# Side-chain replacements in a minibinder against CcmA

The target was CcmA, a bacterial protein involved in cell shape determination.

Target sequence: MGKDDFNAFLGKGTHYEGKLVFQGTVRLDGSFNGEIDSQGTLVVGQDAEVKGNISVEQLMVSGKIEGEVKVANRAVFYKGAQFLGNLETSVLVVEEGAKIHGQVSMKTGGKIESPETM

Starting binder: NFVRLDLRPRIGDARFLMEIRADGDRLVSRGEQLNDADDPEARRRFLEIFEEQKRFALRAARQ

The two are predicted to dock like this:
Amino acid sequence: MGKDDFNAFLGKGTHYEGKLVFQGTVRLDGSFNGEIDSQGTLVVGQDAEVKGNISVEQLMVSGKIEGEVKVANRAVFYKGAQFLGNLETSVLVVEEGAKIHGQVSMKTGGKIESPETM
Amino acid sequence: NFVRLDLRPRIGDARFLMEIRADGDRLVSRGEQLNDADDPEARRRFLEIFEEQKRFALRAARQ
């Protein structure tokens, strides 16, 4: 799994401010403050610190996030992850050791594509 | 596909602008230092980051 598996890769050692709008998968290992808007996947590495507003379809977190986060589908917080703020998601997976502070809202309803109903 | 990055990297006291727009095979980008900080190491790091992000953005836009 090299860097070629990501549509963008914001590495360690630099602080970024601004706005990211992407399709596909974004890996973030640095410091970021601003807005992220993607119809794909955001991967926040264990050394990453992200602050601001995030709107993505899928979220995988090992690092720190502070702010307003809306995940259209699935959010996963791995061991060591830290979250502070408001989170909205349809599916939430939290590994033992992750710390989540603030409000979590679970989306319900919407389109059902379960094999059991077909 | 498209990619839009509007970023202001900070390295030490140096402030940079990095704008990247990729849509299909088209890439338009702008990279520059925003202040008068004289830090050659920061400029080298910024240029490396800028070139790398342009490469990723174009690859993503072509999918």

All structures and effects described here came from computation, not from experiment.

## 1. Mutant at positions 4 and 60

Arginine 4, in the binder's first strand, went to methionine, and alanine 60, in its helix, to glycine. Arg4 had formed a backbone hydrogen bond with target Val21, and Ala60 had rested against target Asn7.

The pair was expected to leave the complex about as strong as before, so the starting binder remained the parent sequence. Met4 kept the bond, which uses only main-chain atoms, while Gly60 just grazed target Phe6.

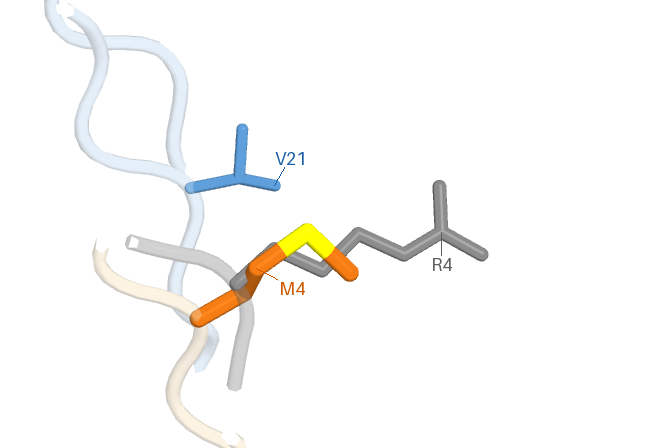
Arginine 4 to methionine beside target Val21, with the old side chain in gray, the new one in orange and the target in blue. Each close-up shows one of several predicted models, with close polar atoms joined by dashes; the text counts only contacts that most of the models share.

## 2. Mutant at positions 9 and 56

The replacements were proline 9 to methionine and phenylalanine 56 to tyrosine. Pro9 had lain against target Tyr16, and Phe56, on the helix, against target Lys3, Ala8 and Phe9.

Together they decreased the predicted affinity and were dropped. The mutant could not be placed reliably on the target. Losing proline's rigidity or burying a new hydroxyl could each have been responsible.

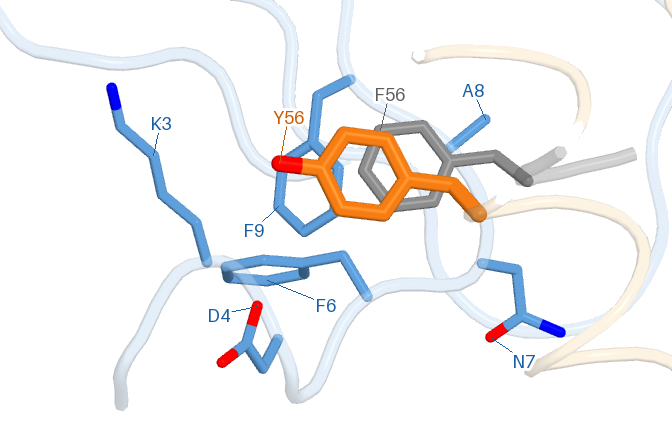
Phenylalanine 56 to tyrosine, with target Lys3, Asp4, Phe6, Asn7, Ala8 and Phe9.

## 3. Mutant at position 2

Phenylalanine 2, which had touched target Val21 and Gln23 from the start of the strand, became tyrosine.

Benchmarked against the parent sequence, this mutant ranked about equally for predicted binding and was not kept. Tyr2 only brushed target Phe22 and Gln23, and binder Gln53 lost contact with target Leu10. This end of the strand apparently tolerated either aromatic ring.

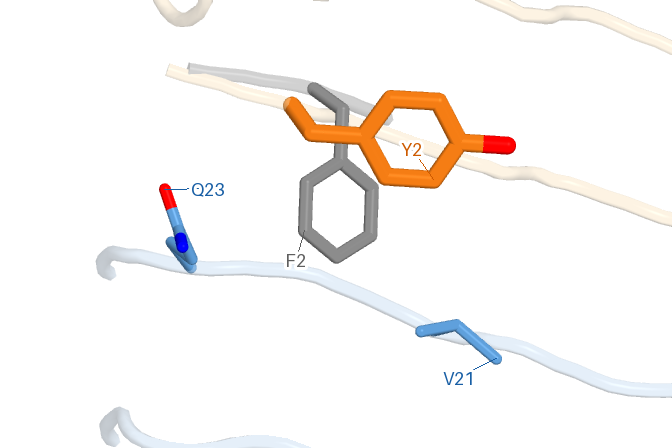
Phenylalanine 2 to tyrosine near target Val21 and Gln23.

## 4. Mutant at positions 49 and 53

On the helix, isoleucine 49 went to threonine and glutamine 53 to tyrosine. Ile49 had contacted target Thr14 and Tyr16. Gln53 had hydrogen bonded to the backbone of target Phe9 and leaned on target Leu10.

The combination was computed to be affinity-reducing and was discarded. No dependable binding geometry emerged. Threonine offers less hydrophobic surface and tyrosine replaces a flexible amide with a bulky ring, so either may have hurt.

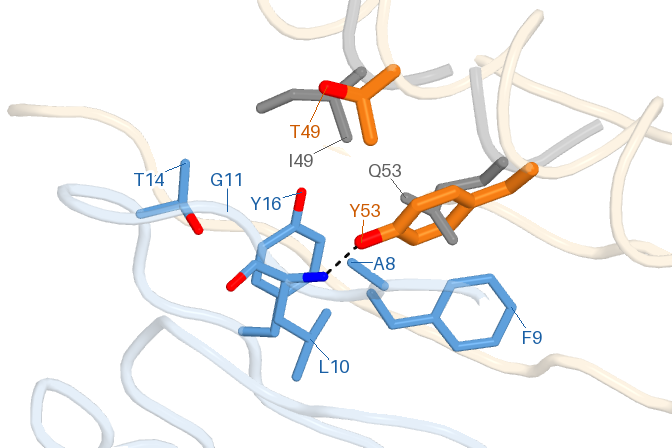
Glutamine 53 to tyrosine and isoleucine 49 to threonine, with target Ala8, Phe9, Leu10, Gly11, Thr14 and Tyr16.

## 5. Mutant at position 52

Glutamate 52, a helix residue salt-bridged to target Lys3, was shortened to aspartate.

The complex was expected to be essentially unchanged, and the parent sequence stayed. Asp52 made no lasting target contact, and binder Gln53 came off target Leu10, but binder Arg10 gained a salt bridge with target Glu17. The original bridge was either worth little or offset by the new one.

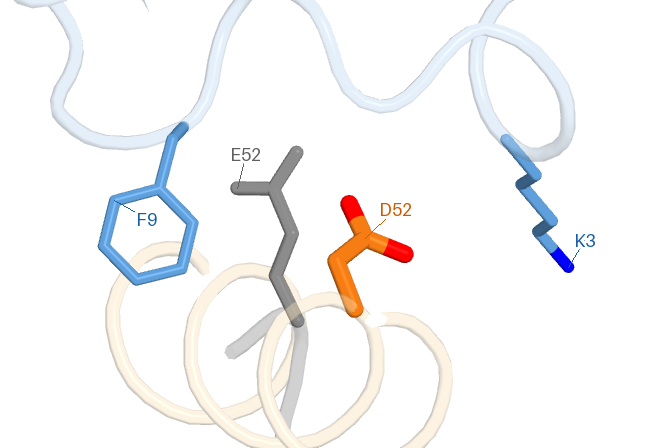
Glutamate 52 to aspartate near target Lys3 and Phe9.

## 6. Mutant at position 57

Alanine 57, a helix residue in faint contact with target Asn7, was replaced by leucine.

This decreased the binder's predicted affinity and was not carried forward. The bound arrangement became uncertain. Leucine may have been too large for the space beside the target's Asn7 loop.

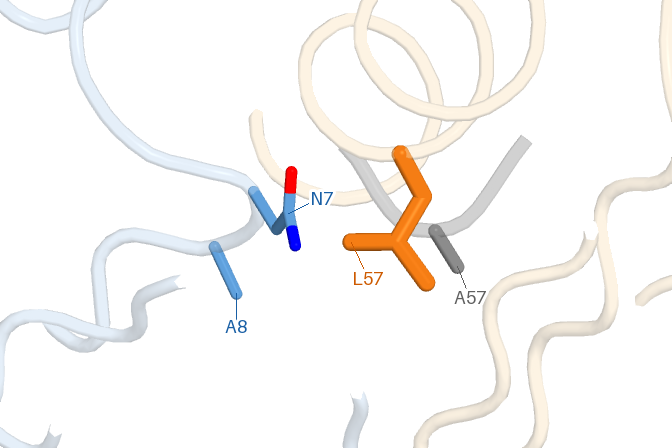
Alanine 57 to leucine next to target Asn7 and Ala8.

## 7. Mutant at positions 19 and 53

Glutamate 19 went to valine and glutamine 53 to asparagine. Glu19, in the binder's second strand, had no stable target contact, whereas Gln53 had engaged target Phe9 and Leu10.

The mutant ranked higher for predicted binding and became the parent sequence. Val19 stayed clear of the target, and Asn53 lightly touched target Phe9, Leu10 and Tyr16. Binder Asn1 and Met18 gained contacts with target Gln23 and Tyr16 respectively, while Leu7 left target Leu20 and Ala60 left target Asn7. Valine's preference for strands or asparagine's shorter reach may have helped, but neither was tested alone.

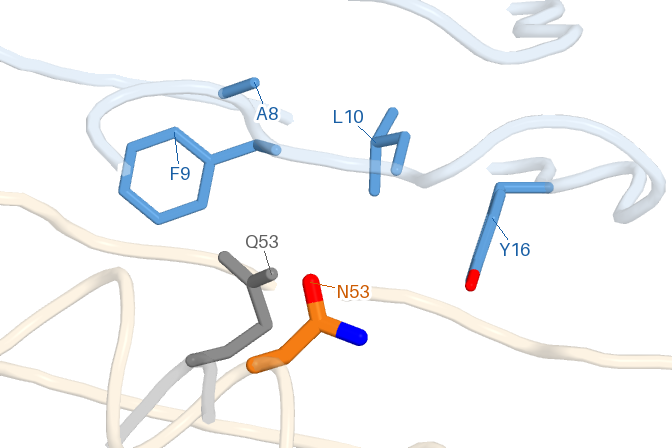
Glutamine 53 to asparagine, with target Ala8, Phe9, Leu10 and Tyr16.

## 8. Mutant at position 18

Methionine 18, which had reached target Tyr16 from the second strand, became serine.

The replacement was predicted to be strongly affinity-reducing and was rejected. The mutant found no convincing placement. Small, polar serine probably removed hydrophobic bulk that supported the binder's own fold as well as the interface.

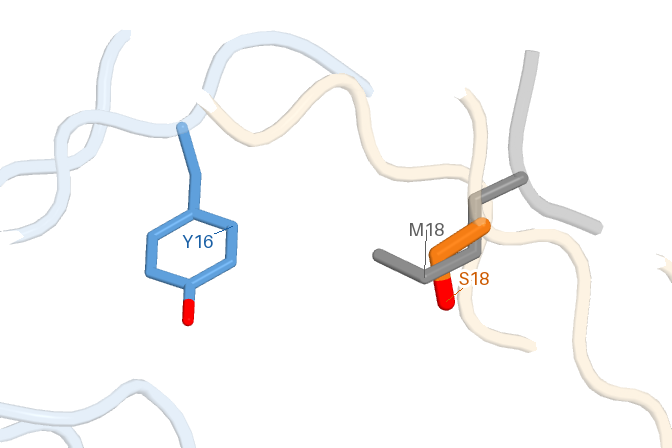
Methionine 18 to serine beside target Tyr16.

## 9. Mutant at position 53

Asparagine 53, in light contact with target Phe9, Leu10 and Tyr16, was changed to tyrosine.

This was expected to weaken the complex greatly, so asparagine stayed. As in mutant 4, no trustworthy bound structure resulted, this time with tyrosine as the only change. A site that accepted both glutamine and asparagine probably lacked room for a ring.

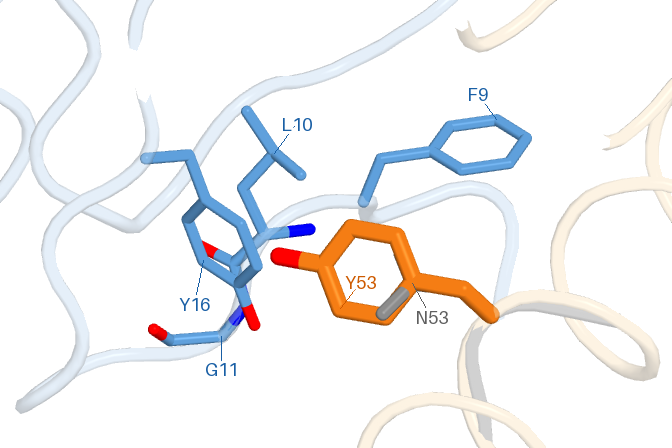
Asparagine 53 to tyrosine, laid onto the parent sequence's pose, with target Phe9, Leu10, Gly11 and Tyr16.

## 10. Mutant at position 22

Alanine 22, a second-strand residue with no persistent target contact, went to phenylalanine.

The change increased the predicted affinity, and the mutant became the parent sequence. The new ring did not engage the target either. Instead, binder Val3 met target Asn7, Leu7 met target Lys19, and Ile11 met target Thr14, while Leu7 and Met18 both left target Tyr16. The benefit looked indirect, perhaps from internal packing that repositioned the first strand.

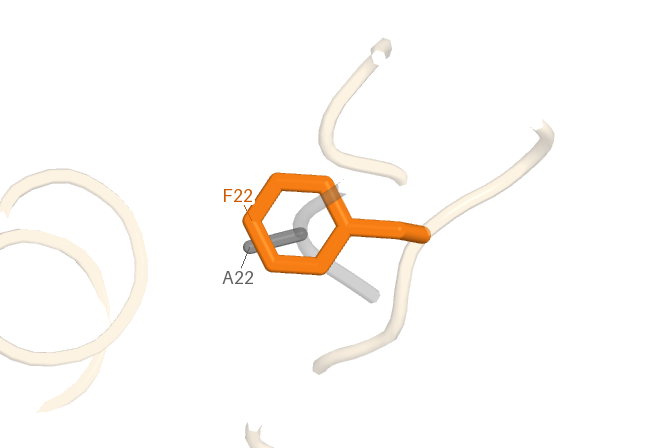
Alanine 22 to phenylalanine, with the old binder laid onto the new pose and no target residue close enough to draw.

## 11. Mutant at positions 2 and 5

Phenylalanine 2 and leucine 5 both became valine. Phe2 had shared a backbone hydrogen bond with target Gln23, and Leu5 had sat against target Leu20.

The mutant ranked far lower for predicted binding and was abandoned. Val2 touched Gln23 without the bond, and Val5 still reached Leu20. Binder Phe56 gained target Phe22, but Val3 lost target Asn7, Leu7 lost target Leu10, and Asn53 lost a hydrogen bond to the target's Phe9 backbone. Binder Arg4 also came close to the like-charged target Lys19. The smaller side chains may have let the strand settle less favorably.

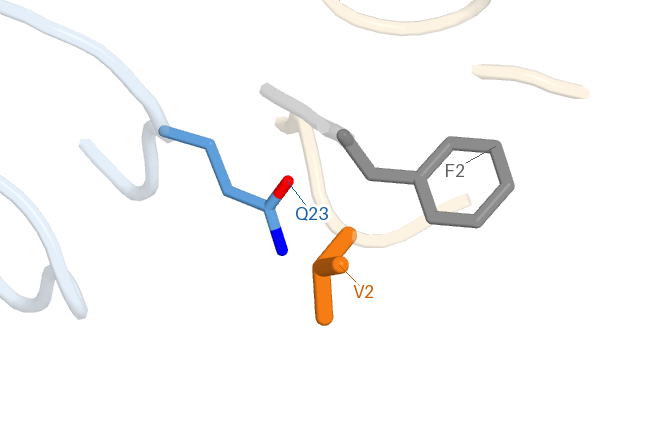
Phenylalanine 2 to valine near target Gln23, with the old binder laid onto the new pose.

## 12. Mutant at position 4

Arginine 4, paired through its backbone with target Val21, was replaced by lysine.

The replacement was computed to be affinity-reducing, and arginine was retained. Lys4 kept both the backbone bond and the positive charge. The contacts did not explain the loss, especially as methionine had been tolerated in mutant 1.

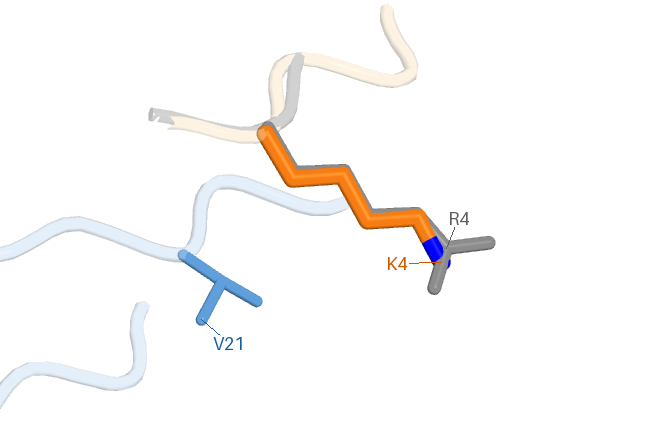
Arginine 4 to lysine beside target Val21.

## 13. Mutant at position 56

Phenylalanine 56, whose ring had lain against target Lys3, Asn7, Ala8 and Phe9, went to arginine.

This was expected to strengthen the complex and was adopted into the parent sequence. Arg56 kept the contacts with Asn7, Ala8 and Phe9 and added hydrogen bonds to the backbone of target Lys3 and Phe6. Its long chain could pack while its guanidinium tip donated to carbonyl oxygens. That apparently outweighed binder Arg59 losing its packing and salt bridge with target Asp4.

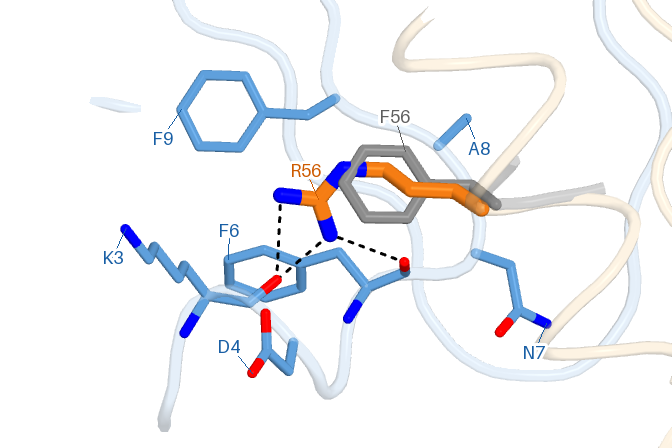
Phenylalanine 56 to arginine, with target Lys3, Asp4, Phe6, Asn7, Ala8 and Phe9.

## 14. Mutant at positions 53 and 60

Asparagine 53 went to aspartate and alanine 60 to glycine. Asn53 had touched target Ala8 and hydrogen bonded to the backbone of target Phe9, and Ala60 had contacted target Asn7.

The pair sharply decreased the predicted affinity and was dropped. The docking was too uncertain to yield contacts. Aspartate, which is charged and lacks the amide's hydrogen bond donor, was the likelier cause, since Gly60 had been tolerated in mutant 1, though in a different background.

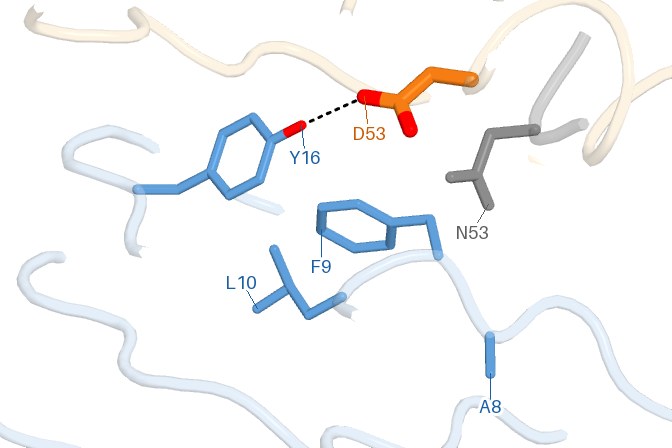
Asparagine 53 to aspartate, with target Ala8, Phe9, Leu10 and Tyr16.

## 15. Mutant at positions 10 and 60

Arginine 10 became histidine and alanine 60 became lysine. Arg10 had both packed against target His15 and paired with its backbone, while Ala60 had rested on target Asn7.

Against the parent sequence, the mutant ranked far lower for predicted binding and was set aside. Both positions kept their contacts, and Lys60 added a hydrogen bond to the backbone of target Asp5, but the binder shifted on the target. That shift may have mattered, as the local contacts did not account for the drop.

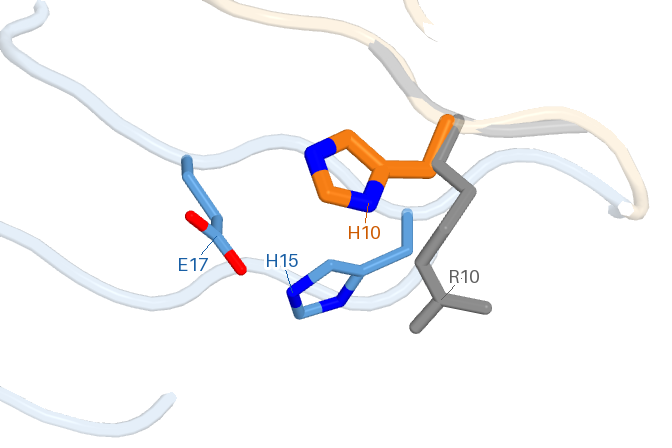
Arginine 10 to histidine near target His15 and Glu17.

## 16. Mutant at positions 7 and 10

Leucine 7 went to tyrosine and arginine 10 to asparagine. Leu7 had nestled among target Leu10, Gly18, Lys19 and Phe32, and Arg10 had engaged target His15.

The combination was predicted to be strongly affinity-reducing and was not kept. No credible complex was obtained. Tyrosine may have overfilled a largely nonpolar pocket, and asparagine is a poor strand former, but their effects could not be separated.

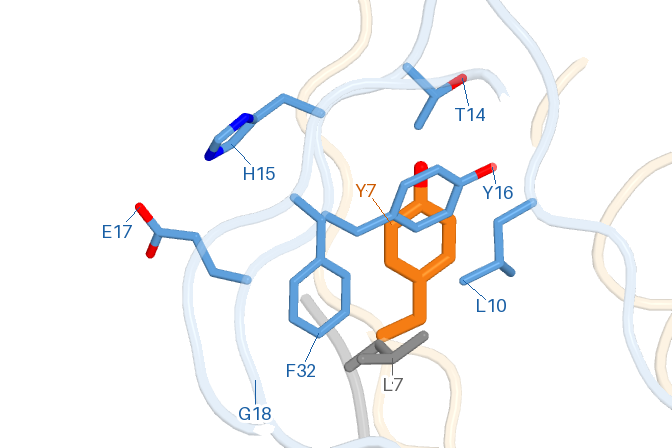
Leucine 7 to tyrosine, laid onto the parent sequence's pose, with target Leu10, Thr14, His15, Tyr16, Glu17, Gly18 and Phe32.

## The final design and what CcmA favors

The best design was mutant 13, which carried glutamate 19 to valine, alanine 22 to phenylalanine, glutamine 53 to asparagine and phenylalanine 56 to arginine. It ranked far above the starting binder for predicted binding, with a confidently modelled interface.

Final binder: NFVRLDLRPRIGDARFLMVIRFDGDRLVSRGEQLNDADDPEARRRFLEIFEENKRRALRAARQ

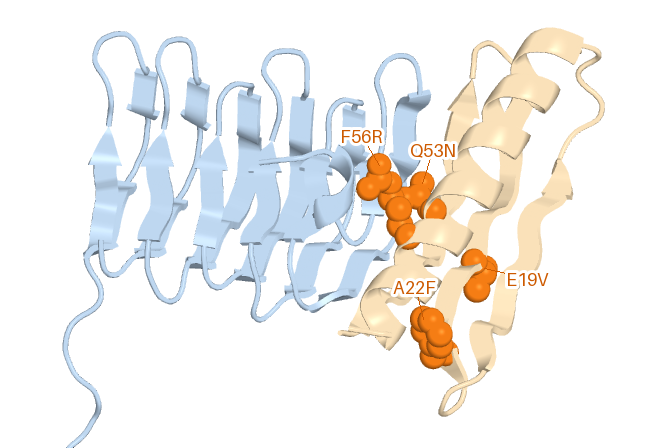
The final complex, with the target in pale blue, the binder in pale orange and the side chains that differ from the start as orange spheres.

The predictions favored a strand paired along the target's own. The backbones of binder residues 2, 4, 6, 8 and 10 bonded to target Gln23, Val21, Lys19, Glu17 and His15 respectively. Between them, nonpolar side chains did the packing: Leu5 on target Leu20, Leu7 near target Leu10 and Phe32, and Pro9 on target Tyr16. An aromatic ring at 2 and arginine at 4 and 10 were the best-supported choices.

On the binder's helix, the predictions favored hydrogen bonds to the target's backbone, from Arg45 to Lys12, a neutral amide at 53 to Phe9, and arginine at 56 to Lys3 and Phe6. Ile49 covered target Thr14, and alanine suited positions 57 and 60. Salt bridges to target Lys3 and Asp4 appeared dispensable. Behind the interface, hydrophobic bulk at binder positions 18 and 22 was preferred.

The single replacements to avoid, by these predictions, were lysine at 4, serine at 18, tyrosine at 53 and leucine at 57. Valines at 2 and 5, tyrosine at 7 and aspartate at 53 were also suspect, though each was tried only alongside another change.